Recognition of a Ruminococcus acetyltransferase by a nanobody

The target was a GNAT family acetyltransferase from Ruminococcus, or possibly one domain of it. Its binding site comprised a short helix and the loops around it, and the binder was a nanobody of 125 residues.

Target sequence: MRKNPASEVYDIPQYTYFEFGNTFTGSYGKLSYKIIPGENFTVQIWHSRLCSELADIEEEQTYPMTEDGFHEMLRWLETKAPTGK

Starting nanobody: DVQLVESGGGLVQPGGSLRLSCAASGFTFSSYNMGWFRQAPGKEREFIGAISYIRGYAYYAVSEKGRFTISRDNSKNTLYLQMNSLRPEDTAVYYCAALSGGFDVDYEGYDIAYWGQGTLVTVSS

A model of the two together, with the target as the first chain:
């Protein structure tokens, strides 16, 4: 677990991690996700253990590459967290 | 051919200031995070800081506070290190570097794609 995760649900780094062009992949239960910085954030989700390059991406969203856009992206991603076991 | 050429080094008195430049060629400078490093005689090469390609956000190593400023000018393919309040222990060969991929601010994690040739800074009376 990161020492100061940006999400209450996911172990995601803070905005400055992405400012340096780092991608991040993680999972929560059966949900997998990838966050890609650039001109905008691109966030992808899927439900398998394959890496994003091999998986069928189920949803993809974009958000502004700003602190506010980052937190909006996190709120969206939190709506996707599994509710069951 | 990728080249990173540092300049601006030299002899400076304690308390003085010096601005180093790193001229880049042979790659797309504006797409790379860049870093500054130094190596004092008899010591391992030390990370000074990194600057992001996205908005030019500068991160400074925990050990380097308040005296150095990293900046970049993408229109000139040039990275800068402004050093103020110099001390004899700042004597080192200073290197710029292009990072291969991202820089992990939480762990100071990086890999290097290209190294510069270095410029000597000597701080002495």
């Amino acid at each position: 677990m990161r020492k100061n995760p940006a999400s209450e649900v996911y172990d995601i780094p803070q905005y400055t991690y992405f400012e340096f062009g780092n991608t991040f992949t993680g999972s929560y239960g059966k949900l997998s996700y990838k966050i890609i910085p650039g001109e905008n954030f691109t966030v992808q989700i899927w439900h398998s253990r394959l890496c994003s390059e091999l998986a069928d991406i189920e949803e993809e969203q974009t958000y502004p590459m700003t602190e506010d856009g980052f937190h909006e992206m996190l709120r969206w991603l939190e709506t996707k967290a599994p509710t069951g076991k | 051919d990728v080249q990173l050429v540092e300049s601006g080094g030299g002899l400076v008195q304690p308390g003085g200031s010096l601005r180093l430049s790193c001229a880049a060629s042979g790659f797309t400078f504006s797409s790379y995070n860049m870093g500054w490093f130094r190596q004092a005689p008899g010591k391992e090469r030390e990370f000074i800081g990194a600057i992001s390609y996205i908005r030019g956000y500068a991160y400074y190593a925990v050990s380097e506070k308040g005296r150095f400023t990293i900046s970049r000018d993408n229109s000139k393919n040039t990275l800068y290190l402004q050093m103020n309040s110099l001390r004899p222990e700042d004597t080192a060969v200073y290197y710029c570097a292009a990072l291969s991929g991202g820089f992990d601010v939480d762990y100071e994690g990086y890999d290097i794609a290209y190294w510069g040739q270095g410029t000597l800074v000597t701080v002495s009376s």

All structures and outcomes were computed rather than measured, with the effect of each mutation inferred from a predicted complex. Residues are numbered sequentially along each chain, without an antibody numbering scheme. Each round altered the best design so far, called the parent, and was judged against it.

In the starting model, the target helix presented Tyr15, Thr16, Tyr17, Glu19 and Phe20 to the nanobody's three binding loops. Asn33 in CDR1 met target Phe20, CDR2 lay along target Glu19 and Phe20, and CDR3 reached from the helix to target Asn22 and Arg2.

In round 1, with Asn33→Tyr/Phe103→Tyr in place, the binder was predicted to underperform the parent. Both original residues had rested against target Phe20, with Asn33 hydrogen bonding to its backbone and the backbone of Phe103 bonding to target Asn22. The variant could not be placed reliably. Added bulk may have crowded this region, although neither tyrosine could be blamed alone.

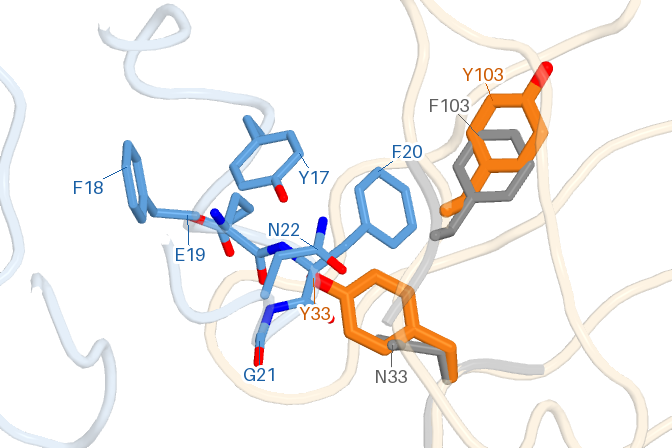
Asn33→Tyr/Phe103→Tyr is overlaid on the parent's pose near target Phe20 and Asn22, with old side chains gray, new ones orange and target residues blue. Dashes in these pictures mark polar contacts in a single prediction; only those that persist from model to model count as bonds in the text.

In round 2, Arg55→Val/Phe103→Ile seemed to diminish predicted affinity. Binder Arg55 had made a salt bridge with target Glu19 and a hydrogen bond with target Tyr15, neither of which a valine side chain could supply. The aromatic ring at position 103 was removed at the same time, and no trustworthy complex emerged to separate the effects.

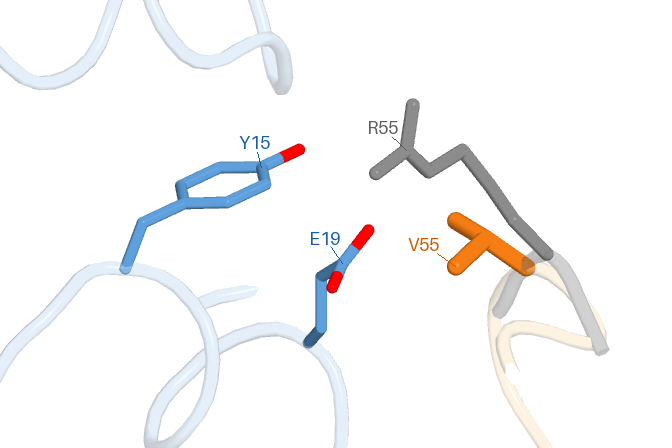
Arg55→Val is shown beside target Tyr15 and Glu19.

The Arg55→Asn/Phe103→Tyr variant of round 3, modelled with the target, appeared to be a much weaker binder. Asparagine lacked the charge that had paired with target Glu19, while tyrosine added a hydroxyl to the ring beside target Phe20. The binding geometry was too uncertain to show which mattered.

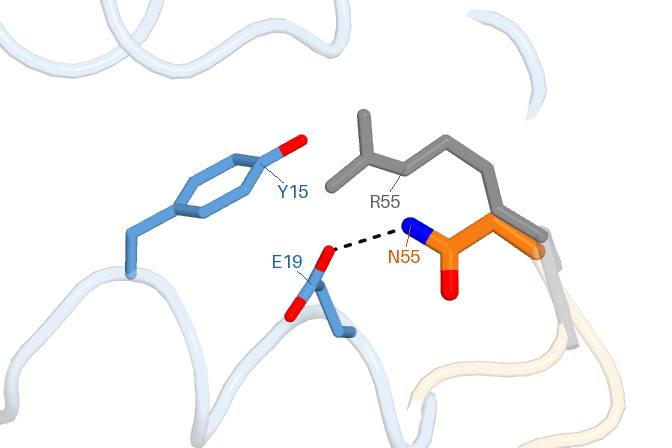
Arg55→Asn is drawn with target Tyr15 and Glu19.

Carrying Gly101→Trp/Phe103→Asn in round 4, the binder was expected to attach far less firmly. Its Gly101 had only grazed target Phe20, whereas Phe103 had packed against it. The new contacts could not be assigned, but a large ring at position 101 apparently did not substitute for the one removed at 103.

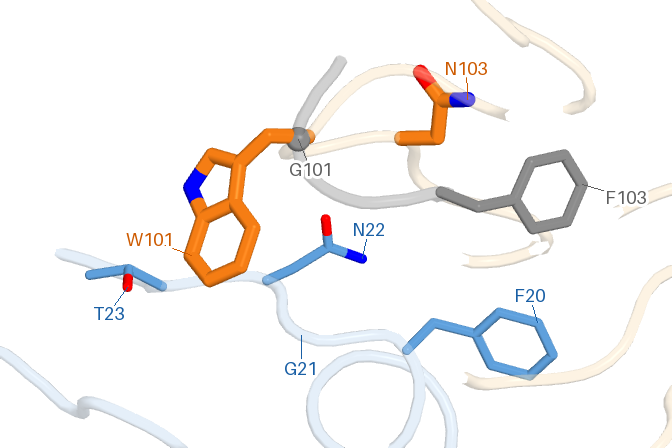
Gly101→Trp/Phe103→Asn appears beside target Phe20, Gly21, Asn22 and Thr23.

With Asn33→Val/Ser52→Trp in round 5, the binder fell far below the parent in the prediction. The mutations removed two small polar side chains, of which Asn33 had hydrogen bonded to the backbone of target Phe20 and Ser52 to target Glu19. No dependable arrangement was found, and both lost bonds and crowding were plausible causes.

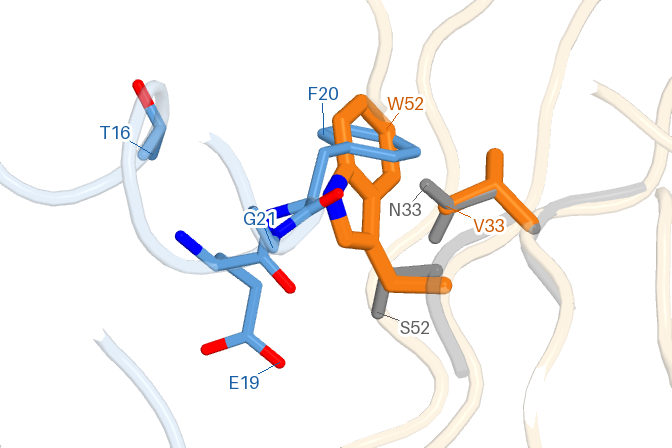
Asn33→Val/Ser52→Trp is superimposed on the parent's pose near target Glu19 and Phe20.

In round 6, Ser52→Lys/Gly102→Trp seemed to reduce computed affinity sharply. Binder Ser52 had sat against target Glu19 and Phe20, and Gly102 had lightly touched target Phe20 and Asn22. Lysine could in principle have paired with the glutamate, but the variant had no clear placement, suggesting that one or both larger side chains lacked room.

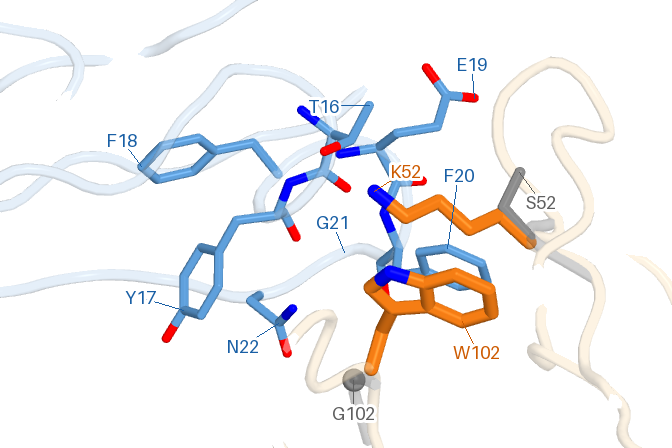
Ser52→Lys/Gly102→Trp is laid onto the parent's pose beside target Glu19, Phe20 and Asn22.

Modelled in round 7, the Phe103→Pro variant was seemingly a weaker binder, and its position on the target was unresolved. Proline removed the aromatic contact with target Phe20. Because it also lacks an amide hydrogen and restricts the main chain, it may have disturbed the backbone bond to target Asn22. The starting design remained the parent.

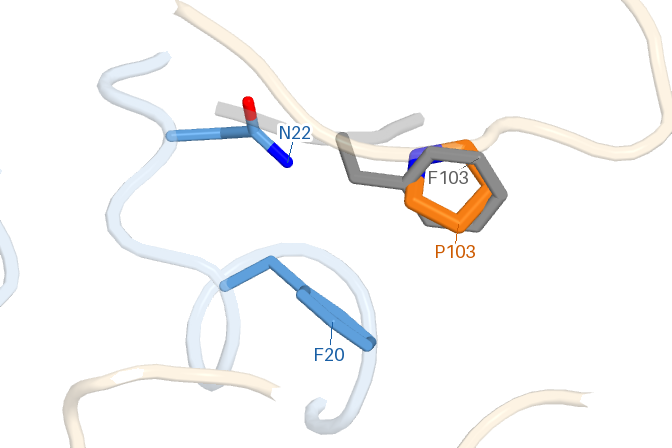
Phe103→Pro is overlaid on the parent's pose with target Phe20 and Asn22.

Carrying Arg55→Thr in round 8, the binder was predicted to attach more firmly, and this variant became the parent. Threonine gave up arginine's contacts with target Tyr15 and its salt bridge to target Glu19, but still packed against that glutamate and hydrogen bonded to it. Binder Ser52 moved its hydrogen bond to the Glu19 backbone, and binder Asp104 lost a salt bridge to target Arg2. A short, less flexible polar side chain may have engaged the glutamate at a lower cost in conformational freedom.

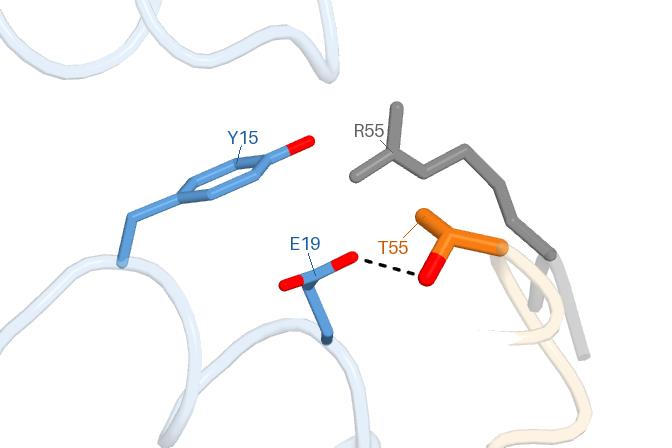
Arg55→Thr is shown with target Tyr15 and Glu19.

With Tyr53→Ala/Thr55→Lys in round 9, the modelled binder underperformed its parent. Tyr53 had covered target Gly21, where alanine made no lasting contact. Lys55 lay against target Glu19, bonded to it through its own backbone and reached the backbone of target Met65, while binder Ser52 returned to the Glu19 side chain. The added hydrogen bond apparently did not repay the loss of the ring, the threonine or both.

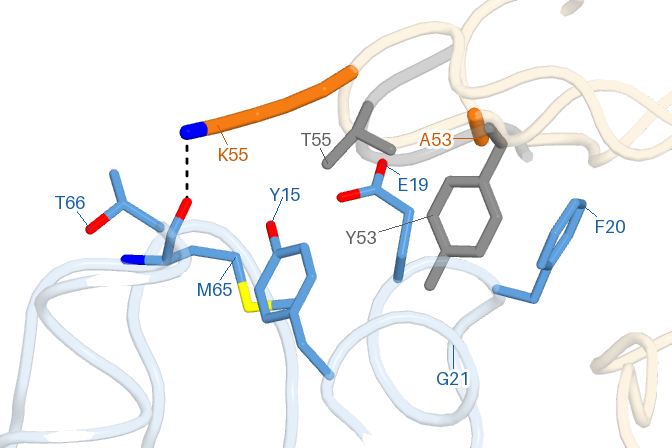
Tyr53→Ala/Thr55→Lys is drawn near target Glu19, Gly21 and Met65.

In round 10, Ile51→Asn seemed to lower predicted affinity. Both the old and new residues only brushed target Phe20, so the contacts did not explain the result. Isoleucine may have supported CDR2 from within the nanobody.

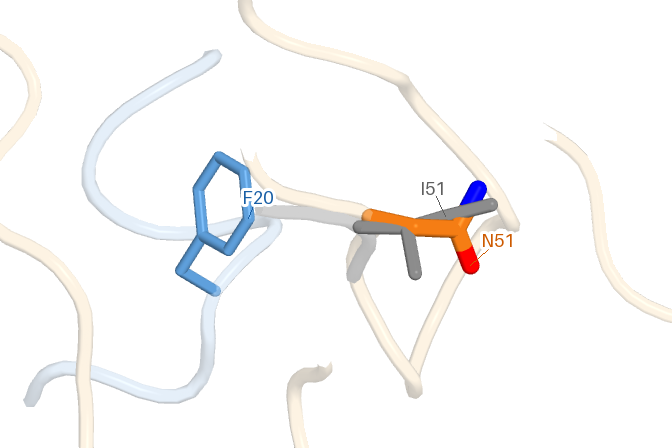
Ile51→Asn appears with target Phe20.

The Ile54→Leu/Asp106→Tyr variant of round 11, modelled in the complex, was seemingly a stronger binder and was carried forward. In the parent, Ile54 had contacted target Glu19, Pro37, Gly38 and Met65, and leucine kept all but the methionine. Tyr106 exchanged a salt bridge with target Arg2 for packing against target Arg2, Pro13 and Tyr17 and a hydrogen bond to the backbone of target Gln14. Binder Val105 lost contact with target Thr16. Either mutation could have supplied the gain.

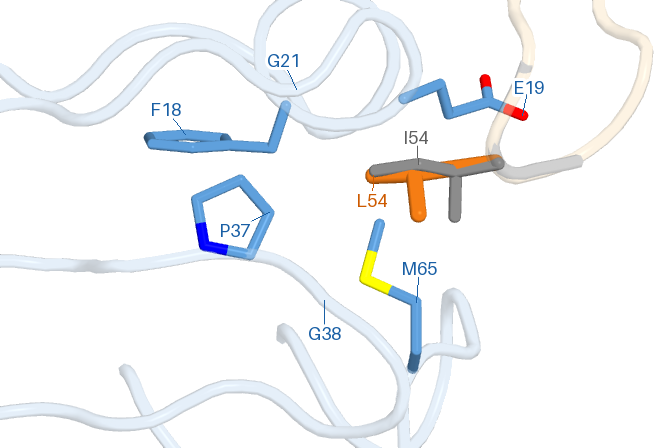
Ile54→Leu is shown among target Glu19, Pro37, Gly38 and Met65.

Carrying Phe103→Ile in round 12, the binder was expected to hold the target far less firmly. Isoleucine preserved both the contact with target Phe20 and the backbone bond to target Asn22. Elsewhere, however, binder Ser52 and Leu54 ceased to pack against target Glu19, and binder Val105 left target Tyr17. The flat ring may therefore have seated the wider interface in a way that a branched aliphatic group could not.

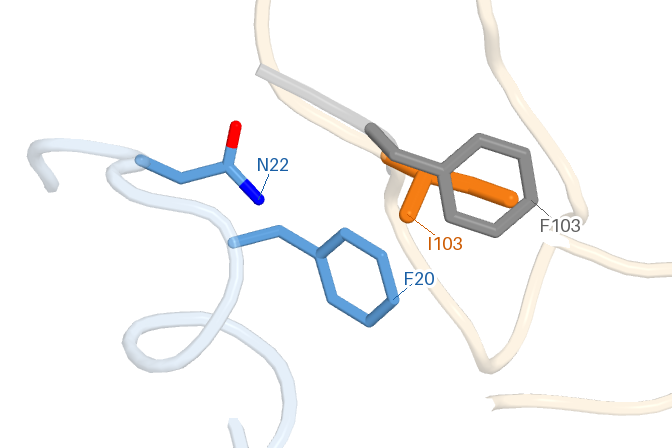
Phe103→Ile is drawn beside target Phe20 and Asn22.

With Leu54→Asn in round 13, the binder was computed to perform far worse than the parent. Leucine had fitted against target Glu19, Pro37 and Gly38, whereas asparagine only skimmed target Glu19, Gly38 and Met65. Since the two side chains are similar in size, the result suggested that this patch favored a nonpolar partner.

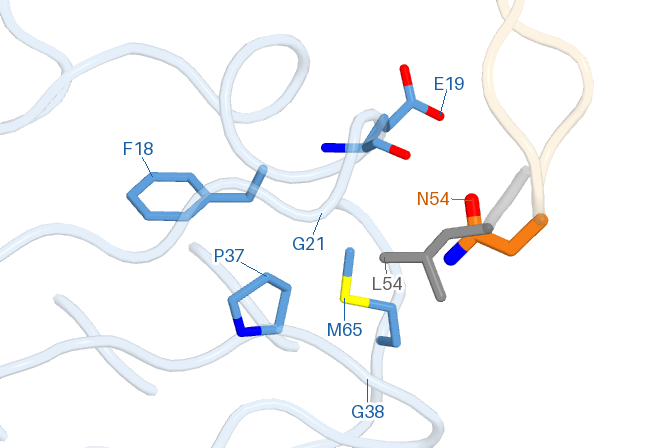
Leu54→Asn appears among target Glu19, Pro37, Gly38 and Met65.

In round 14, Val105→Pro/Tyr106→Asp seemed to enhance predicted affinity, giving a new parent. Val105 had touched target Tyr17 and Phe20, whereas proline lay against target Thr16 and Tyr17. The restored Asp106 traded tyrosine's contacts for a salt bridge to target Arg2 and a bond from its backbone to target Lys3. Binder Asp104 regained its bridge to Arg2 and binder Tyr107 bonded to the backbone of target Met1, although Ser52 and Leu54 in CDR2 lost their packing against target Glu19. Proline may have held CDR3 in a shape suited to the target's basic amino terminus, but it was not tested alone.

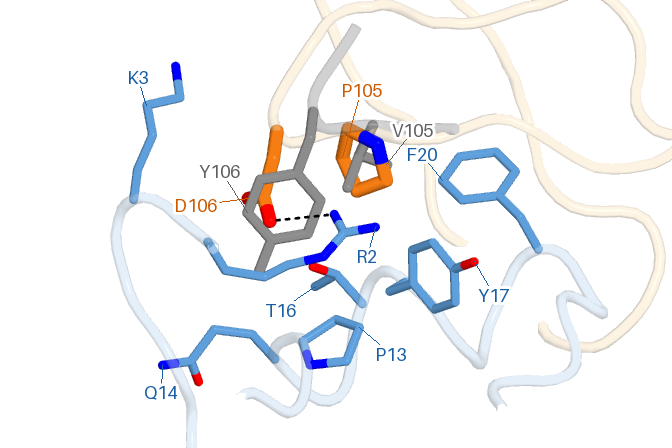
Val105→Pro/Tyr106→Asp is shown with target Arg2, Lys3, Thr16, Tyr17 and Phe20.

The Tyr57→Arg/Tyr107→Asn variant of round 15 bound about equally well in the model, and the parent was retained. Arg57 kept tyrosine's contacts with target Thr16 and Glu19 and added a salt bridge to the latter, but no longer met target Phe20. Asn107 lost the bond to target Met1. Binder Leu54 regained target Glu19, while binder Ala50, Asp104 and Pro105 lost their respective interactions with target Phe20, Arg2 and Thr16. The gains and losses apparently balanced.

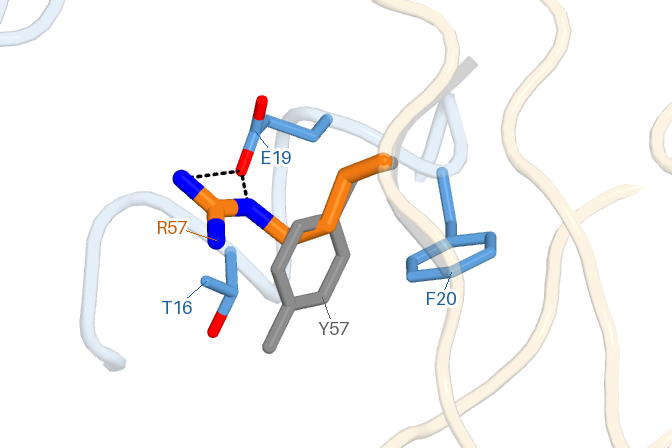
Tyr57→Arg is drawn with target Thr16, Glu19 and Phe20.

Carrying Ser52→Val/Asp106→Tyr in round 16, the binder was predicted to attach much less firmly, and no reliable complex was obtained. Valine lacked the hydroxyl that had bonded to the backbone of target Glu19, and tyrosine lacked the charge that had paired with target Arg2. Tyr106 had been accommodated in round 11, which cast suspicion on Val52, although the neighboring Pro105 might have changed that tolerance.

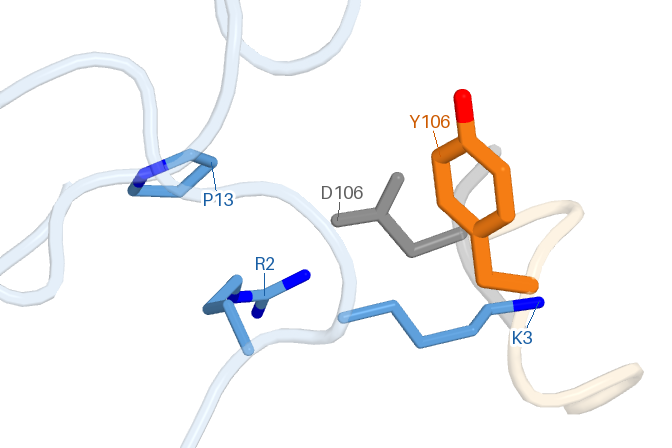
Asp106→Tyr is superimposed on the parent's pose near target Arg2, Lys3 and Pro13.

In round 17, Ser52→Val/Leu54→Arg seemed to diminish modelled affinity greatly. The serine hydroxyl was again removed, and a long charged side chain replaced the leucine that had rested on target Pro37 and Gly38. Either change could have unsettled CDR2, and the new contacts were indeterminate.

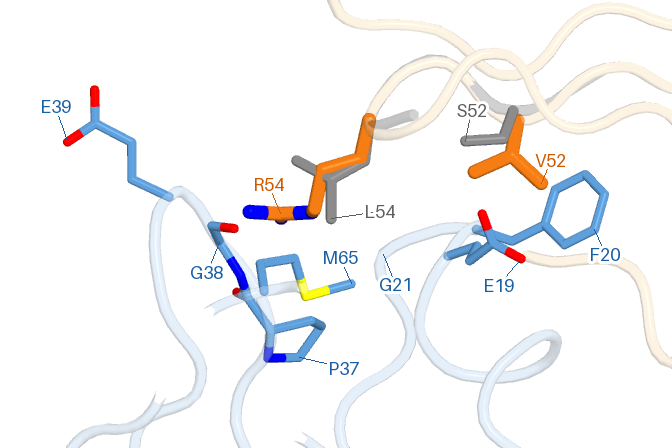
Ser52→Val/Leu54→Arg is laid onto the parent's pose beside target Glu19, Phe20, Pro37 and Gly38.

With Ser52→Trp/Pro105→Leu in round 18, the binder fell well short of the parent in the prediction and adopted no convincing orientation. Tryptophan was probably too large for serine's place beside target Glu19 and Phe20, while leucine removed the rigid ring next to target Thr16 and Tyr17. Their shares of this large loss were unknown.

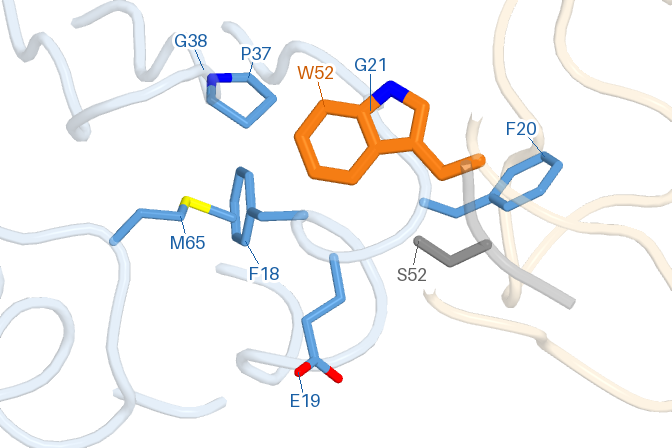
Ser52→Trp appears near target Glu19, Phe20 and Gly21.

The best design overall was that of round 14, which ranked far above the start and had a confidently predicted interface. It carried Ile54→Leu/Arg55→Thr/Val105→Pro, with position 106 returned to aspartate.

Final nanobody: DVQLVESGGGLVQPGGSLRLSCAASGFTFSSYNMGWFRQAPGKEREFIGAISYLTGYAYYAVSEKGRFTISRDNSKNTLYLQMNSLRPEDTAVYYCAALSGGFDPDYEGYDIAYWGQGTLVTVSS

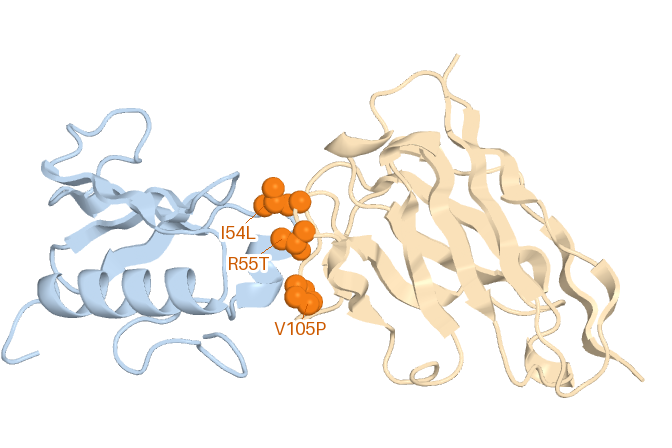
The whole final complex is shown with the target pale blue, the binder pale orange and the side chains that differ from the start as orange spheres.

Taken together, the predictions favored a binder that surrounded target Phe20 with small residues (Asn33, Ala50 and Ser52) and aromatic rings (Tyr57, Tyr59 and Phe103), while hydrogen bonding to the adjacent target backbone. Single mutations gave the clearest preferences in the binder: phenylalanine over isoleucine or proline at 103, threonine over arginine at 55 beside target Glu19, and hydrophobic side chains over asparagine at 51 and at 54, the latter facing target Pro37 and Gly38. In CDR3, the favored combination was Pro105 against the helix, flanked by aspartates paired with target Arg2. Binder positions 57 and 107 tolerated a joint change.

The predictions disfavored every variant that replaced binder Phe103, Ser52 or Asn33, or that put tryptophan in place of Gly101 or Gly102, although of these positions only 103 was varied alone. On this site, they generally favored close nonpolar packing and short hydrogen-bonding side chains over added bulk or positive charge near the helix.